Designing a minibinder against a DUF2141 protein

The surface covered by the binder was made mostly of loops, with a few strands supplying hydrophobic side chains. It offered nonpolar patches, exposed backbone for hydrogen bonding, and a stretch rich in arginine and lysine. It belonged to a DUF2141 domain-containing protein from Bacteroidales.

Target sequence: MRKRLLTLTVVFLSTLPYLYSASIHVTITNVKEPKGEVIIYLFKGSEGFMDPDSAHGIVKIEASDYEKGHTFCDLETGEYVVILHHDKDRNGKMKSILGVPREGFGFSRNYRPKTRAPKFNEVKFAVEGDTTIEIKMIYF

Starting minibinder, 68 residues long: QHYSPFHYLFMGEEYQQAKTKKEKLDYLEKRLKLVKELLKETDDPDNKEFFKAQIKMDKKMIEKVKKQ

All structures and effects on binding were computed with a model, and none was measured.

At the start, the binder's N-terminal loop laid Phe6 against target Met50, Ile83, Met94 and Phe105. Its second helix met target Leu98 through Tyr27, Arg31 and Leu34. Its third helix ran along target Arg112 to Thr115 and over Phe140. A script chose the edits, building each candidate from the running best.

The first candidate, with p.Asp46Glu, p.Phe51Glu and p.Gln54Ser in the third helix, came out far behind in the prediction. Glu46 gained a salt bridge to target Arg112, but Glu51 abandoned target Phe140, and Ser54 lost the hydrogen bond to the target's Lys114 backbone. The new charge pair apparently could not repay those losses.

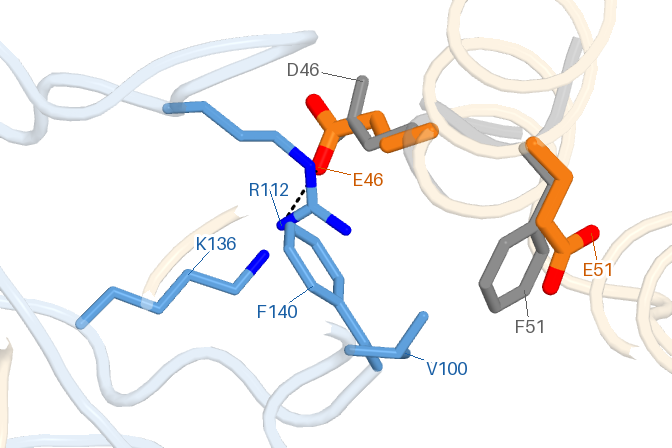
The edits p.Asp46Glu and p.Phe51Glu, with old side chains gray, new ones orange, and target residues, including Arg112 and Phe140, blue. Each close-up shows one of several predicted models, with close polar atoms joined by dashes; the text goes by what most predictions agree on, which may be fewer bonds.

In the second helix, p.Tyr27Leu with p.Val35Arg was predicted to diminish binding sharply. Tyr27 had hydrogen-bonded to the backbone of target Leu98 and Gly99, which a leucine side chain cannot do. Arg35 reached that same Gly99, but binder Arg31 and Phe10 lost their bonds to this loop.

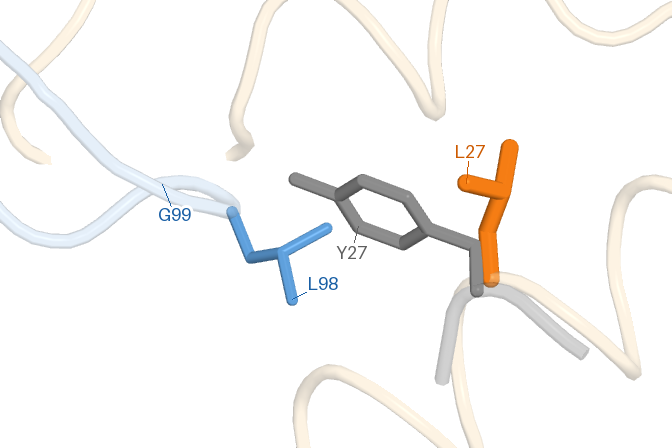
The edit p.Tyr27Leu beside target Leu98 and Gly99.

The combination of p.Phe6Leu, p.Leu9Phe and p.Asp46Leu was predicted to be tolerated, without displacing the running best. Leu6 let go of target Met50 and Phe105, while Phe9 picked up Phe105, so one ring may have covered for the other. Leu46 still rested against target Arg112.

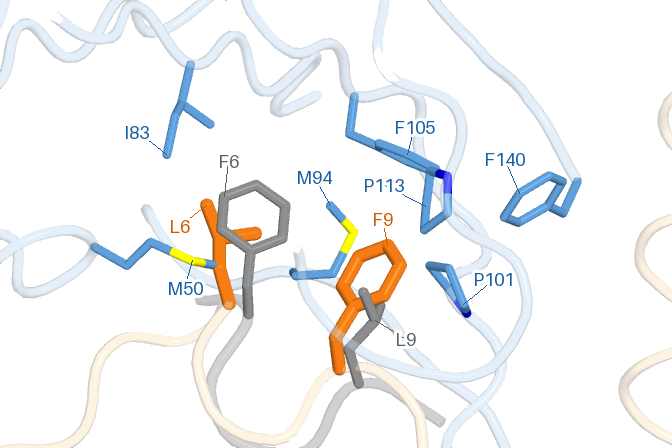
The edits p.Phe6Leu and p.Leu9Phe among target Met50, Ile83, Met94, Pro101 and Phe105.

Pairing p.Leu9Val with p.Asp46Tyr left predicted binding about level, and neither was kept. Valine preserved the contact with target Pro101, and tyrosine the one with target Arg112, suggesting that neither contact demanded a particular side chain.

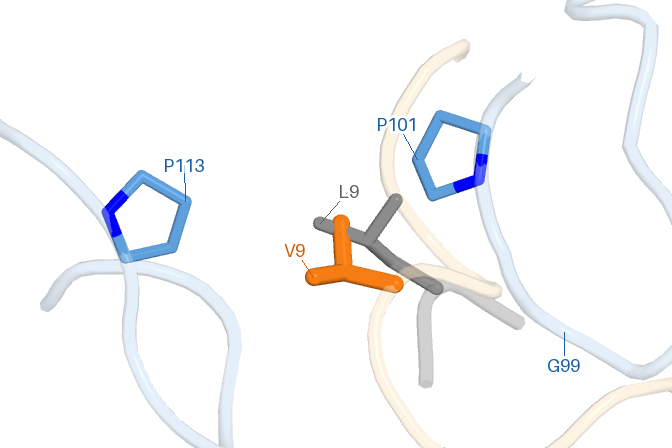
The edit p.Leu9Val near target Gly99, Pro101 and Pro113.

Next, p.Pro5Ile, p.Tyr27Leu and p.Arg31Pro were together predicted to be severely damaging. The binder could not be placed reliably, so its new contacts were unknown. Tyr27 and Arg31 had both bonded to the target's Leu98 backbone, and proline may also have disrupted their helix.

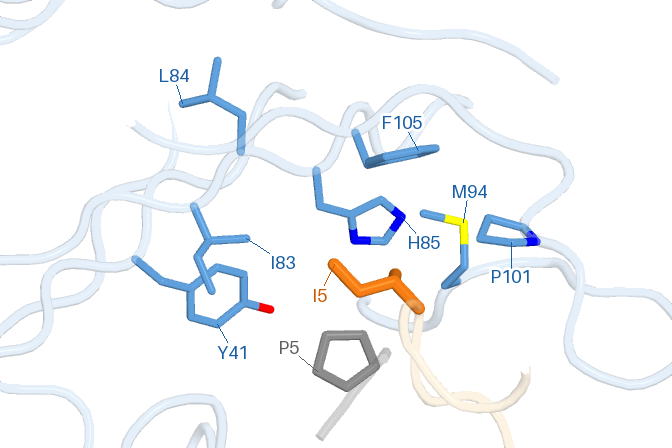
The edit p.Pro5Ile with target Tyr41, Ile83 and Met94.

A candidate carrying p.Arg31Glu, p.Asn47Asp and p.Ala53Gly fell far behind in the prediction. Again no trustworthy arrangement emerged. Arg31 had held target Leu98, and Asn47 had linked target Arg112 to the Tyr139 backbone. Carboxylates cannot donate hydrogen bonds as those side chains can, and glycine tends to loosen helices, so any of the edits could have contributed.

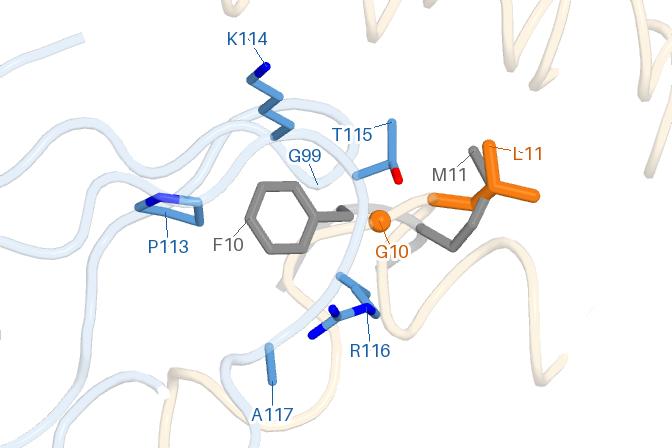
The edits p.Phe10Gly and p.Met11Leu near target Gly99, Pro113, Thr115 and Arg116.

That account ran ahead by one candidate: immediately before it came p.Phe10Gly with p.Met11Leu, which was predicted to be tolerated and was not kept. Removing the ring gave up packing against target Pro113, Thr115 and Arg116. Binder Leu9 seemed to compensate, reaching target Phe107 and Pro113 and forming a backbone hydrogen bond with Arg116.

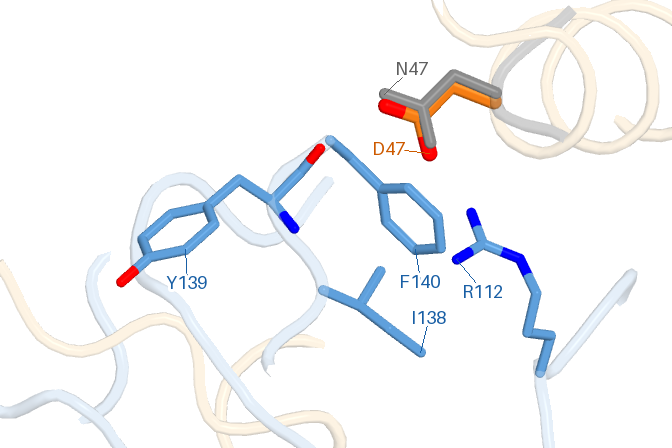
The edit p.Asn47Asp, laid onto the earlier design's pose, near target Arg112, Tyr139 and Phe140.

The loop edits p.Leu9Ala and p.Met11Pro were predicted to boost binding, and this candidate became the running best. Ala9 gave up target Pro101, and Pro11 only grazed the target, while binder Phe6 gained target Phe107. The contacts explained little, though proline may have restricted the loop to a useful shape.

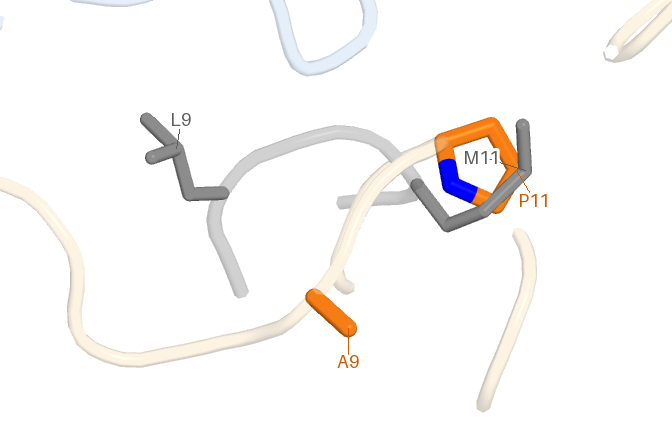
The edits p.Leu9Ala and p.Met11Pro, with the old binder laid onto the new pose and no target residue close enough to draw.

On that background, p.Arg31His with p.Glu49Arg was predicted to be highly damaging. His31 still touched target Leu98 but lacked arginine's hydrogen bond to its backbone. Arg49 lost the salt bridge to target Lys114 and brought positive charge toward an already basic loop, probably a poor match.

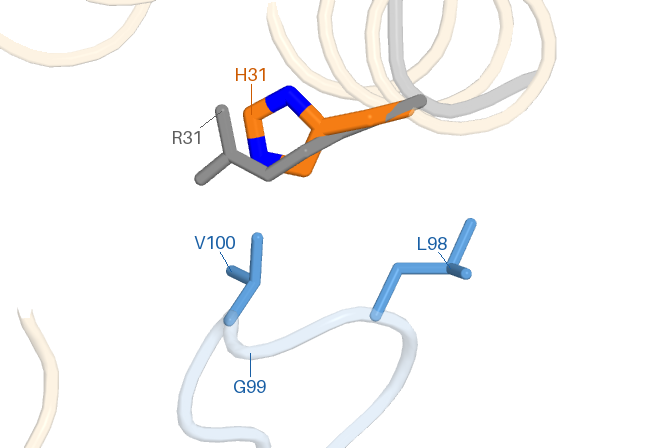
The edit p.Arg31His beside target Leu98, Gly99 and Val100.

With p.Phe10Tyr and p.Asp26Asn, the prediction hardly moved, and the running best stood. Tyr10 merely brushed target Thr115, where phenylalanine had packed broadly, again suggesting that this packing was dispensable. Binder position 26 had no lasting target contact in either form.

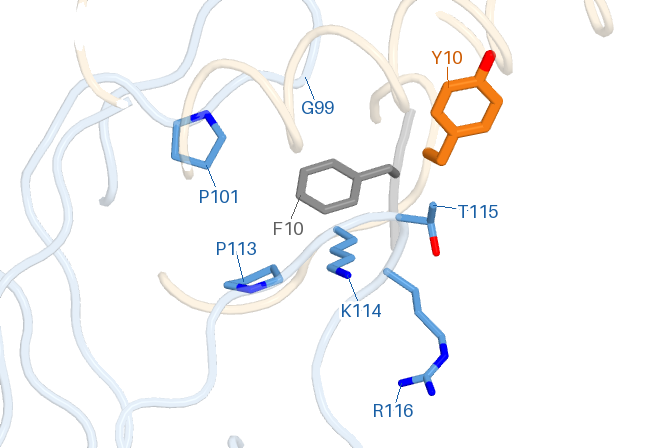
The edit p.Phe10Tyr near target Gly99, Pro101, Thr115 and Arg116.

The third-helix edits p.Asn47Phe, p.Phe50Val and p.Ala53Leu were predicted to diminish binding greatly. Phe47 traded asparagine's hydrogen bonds for packing against target Pro113, Ile138 and Phe140, while the smaller Val50 lost Pro113 and Phe140. Leu53 reached target Thr115, but the added nonpolar contact seemed a poor substitute.

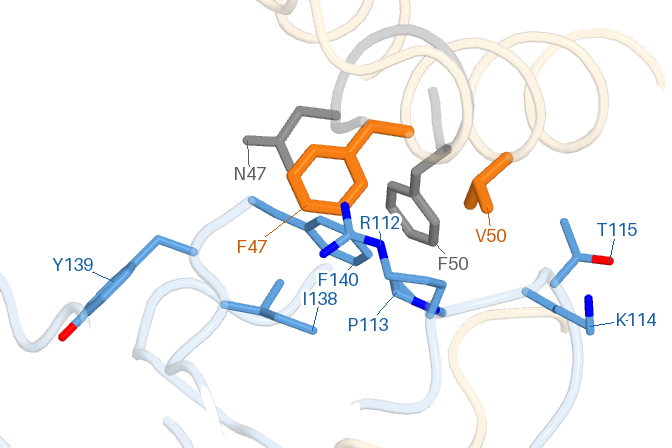
The edits p.Asn47Phe and p.Phe50Val among target Arg112, Pro113, Lys114 and Phe140.

The pair p.Phe6Asp and p.Tyr8Phe came out about even in the prediction and was set aside. Asp6 left the hydrophobic patch at target Met50, Phe105 and Phe107. Phe8, whose predecessor had scarcely met the target, settled against Phe105, Phe107 and their neighbors, plausibly offsetting the loss.

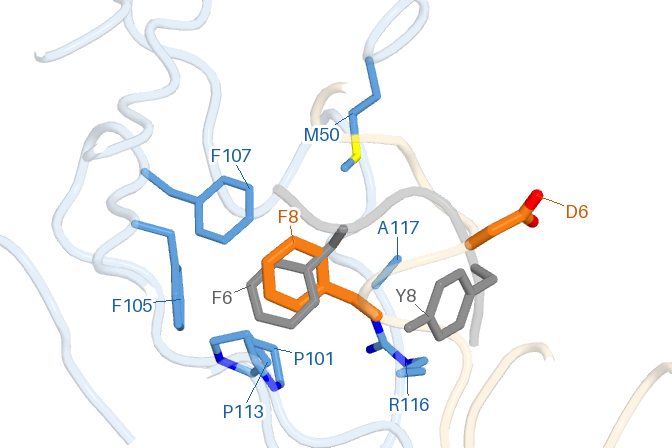
The edits p.Tyr8Phe and p.Phe6Asp, with the old binder laid onto the new pose, near target Met50, Phe105, Phe107 and Ala117.

Combining p.Phe10Ser with p.Phe50Trp was predicted to be tolerated, leaving the running best unchanged. Ser10 exchanged packing for a hydrogen bond to the target's Thr115 backbone. Trp50 kept target Phe140 and bonded to the backbone of Pro113 and Lys114, though binder Glu49 lost its salt bridge.

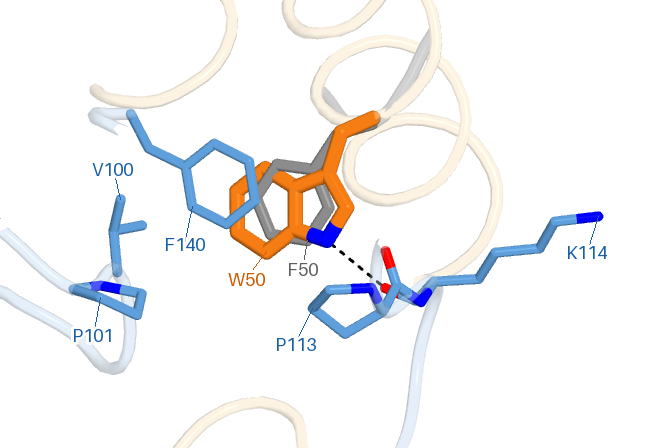
The edit p.Phe50Trp among target Val100, Pro113, Lys114 and Phe140.

Then p.Pro11Ala and p.Leu38Ile came out far behind in the prediction. Neither position had more than a glancing contact before or after, so the contacts did not explain the drop. Lost loop rigidity, or a beta-branched residue sitting poorly in the helix, might have mattered.

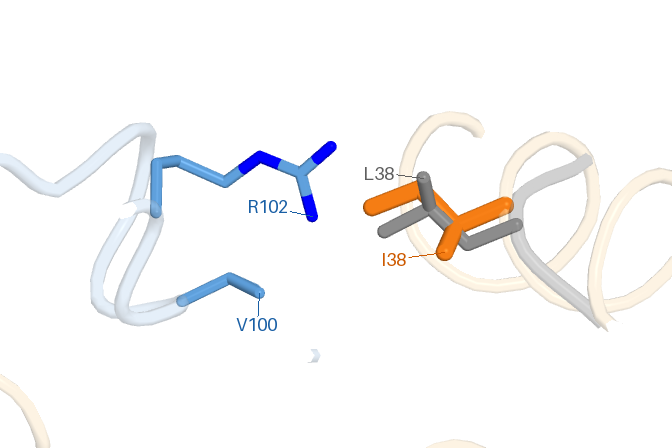
The edit p.Leu38Ile near target Val100 and Arg102.

The set p.Pro5Gln, p.Phe10Gly and p.Glu29Asn was predicted to be advantageous and was carried forward. Pro5 had leaned on target Met94, whereas Gln5 hydrogen-bonded to target Tyr41 and touched Pro52. Gly10 shed the ring's contacts, and Asn29 stayed off the interface. The binder shifted, bringing its His7 to target Ala117 and its Tyr8 to target Met94, so the gain may have reflected a reseated loop.

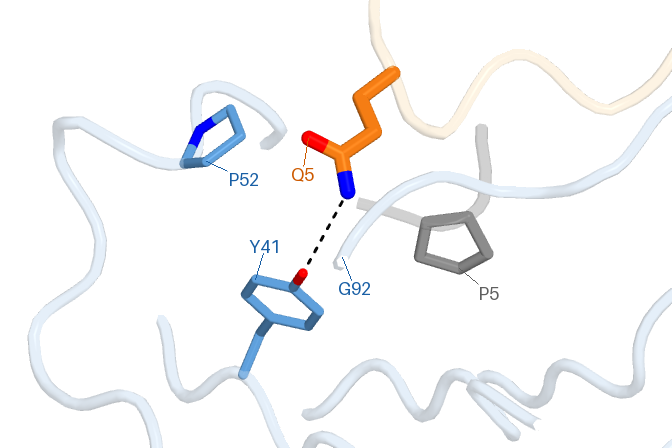
The edit p.Pro5Gln, with the old binder laid onto the new pose, near target Tyr41, Pro52 and Gly92.

Adding p.His7Asn and p.Ala53Val put the next candidate ahead in the prediction, making it the running best. Asn7 kept histidine's contact with target Ala117 and added a hydrogen bond to its backbone. Val53, like alanine, only skimmed target Lys114 and Thr115. The new bond was a plausible contributor, but the edits were not tested apart.

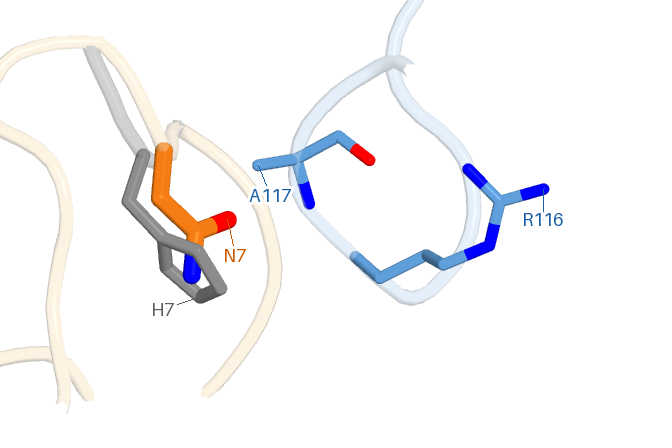
The edit p.His7Asn beside target Arg116 and Ala117.

Together, p.Phe6Thr, p.Leu34Glu and p.Val35Ile were predicted to diminish binding steeply. Phe6 had by then nestled among target Tyr41, Phe43, Met50, Pro52 and Ile83, whereas Thr6 reached only Met94 as the binder shifted. Glu34 lost target Ile97 and put a charge beside nonpolar Leu98. Ile35 gained target Val100, apparently too little compensation.

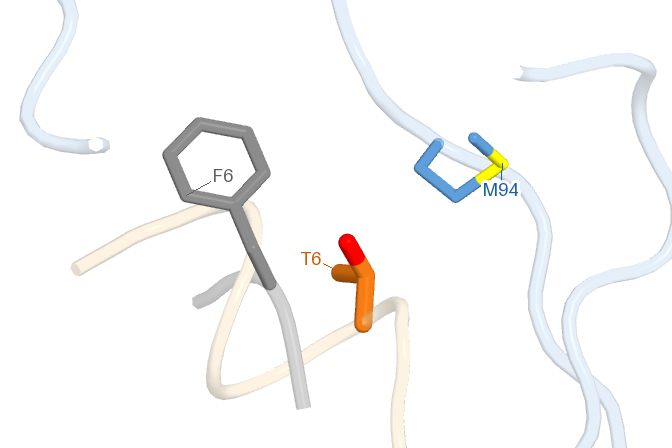
The edit p.Phe6Thr, with the old binder laid onto the new pose, beside target Met94.

The candidate with p.Tyr8Ala, p.Tyr27Leu and p.Leu34Ala came out behind in the prediction. Ala8 lost target Met94 and Phe107, Leu27 lost the hydrogen bond to target Gly99, and both Leu27 and Ala34 hardly reached target Leu98. The smaller side chains probably left these surfaces poorly covered.

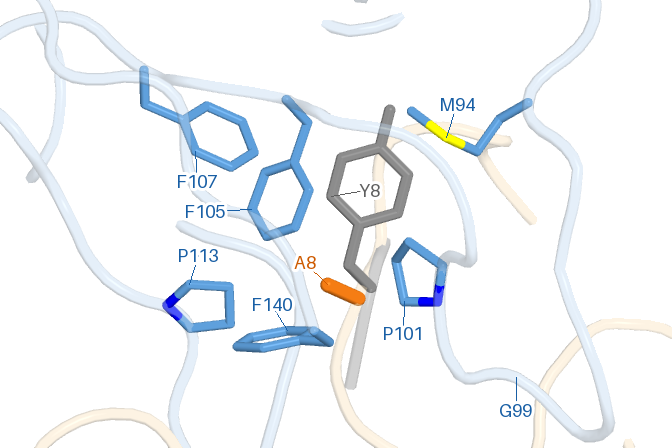
The edit p.Tyr8Ala among target Met94, Pro101, Phe105, Phe107 and Pro113.

The edits p.Tyr27Val and p.Phe50Leu were predicted to be strongly damaging. Val27 gave up the bond to target Gly99 and most contact with Leu98. Leu50 kept target Phe140 but exchanged Pro113 for Lys114. Aliphatic side chains seemed unable to stand in for one or both rings.

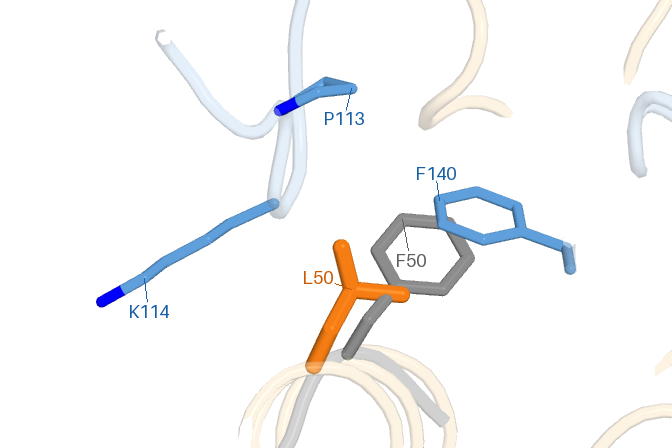
The edit p.Phe50Leu near target Pro113, Lys114 and Phe140.

The overall best design thus carried p.Pro5Gln, p.His7Asn, p.Leu9Ala, p.Phe10Gly, p.Met11Pro, p.Glu29Asn and p.Ala53Val. It came out far ahead of the start in the prediction, with a confidently modelled interface.

Final sequence: QHYSQFNYAGPGEEYQQAKTKKEKLDYLNKRLKLVKELLKETDDPDNKEFFKVQIKMDKKMIEKVKKQ

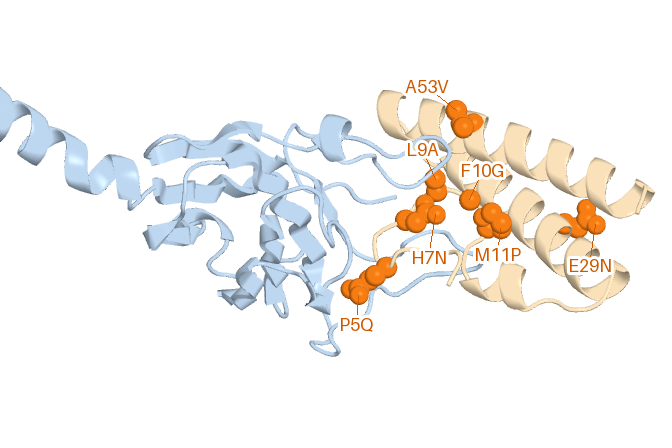
The whole final complex, with the target pale blue, the binder pale orange, and side chains that differ from the start as orange spheres.

Because edits always came in groups, the lessons for single positions remained inferences. In the binder's loop, the predictions favored aromatic cover of the target's hydrophobic surface, with Phe6 near target Met50 and Ile83, and Tyr8 over target Phe105 and Phe107. Losing Phe6 was tolerated only when a nearby ring stepped in. Polar Gln5 and Asn7, small residues at 9 and 10, and Pro11 accompanied the gains.

In the second helix, the predictions favored Tyr27 and Arg31 as hydrogen-bond donors to the target backbone at Leu98 and Gly99, with nonpolar Leu34 against target Ile97 and Leu98. In the third, they favored Asn47 and Gln54 for hydrogen bonds, and aromatic residues at 50 and 51 against target Phe140, while binder position 46 accepted varied side chains. The changes to avoid were shrinking the helical anchors, putting carboxylates on their nonpolar contacts, and giving up their hydrogen bonds to the target's backbone.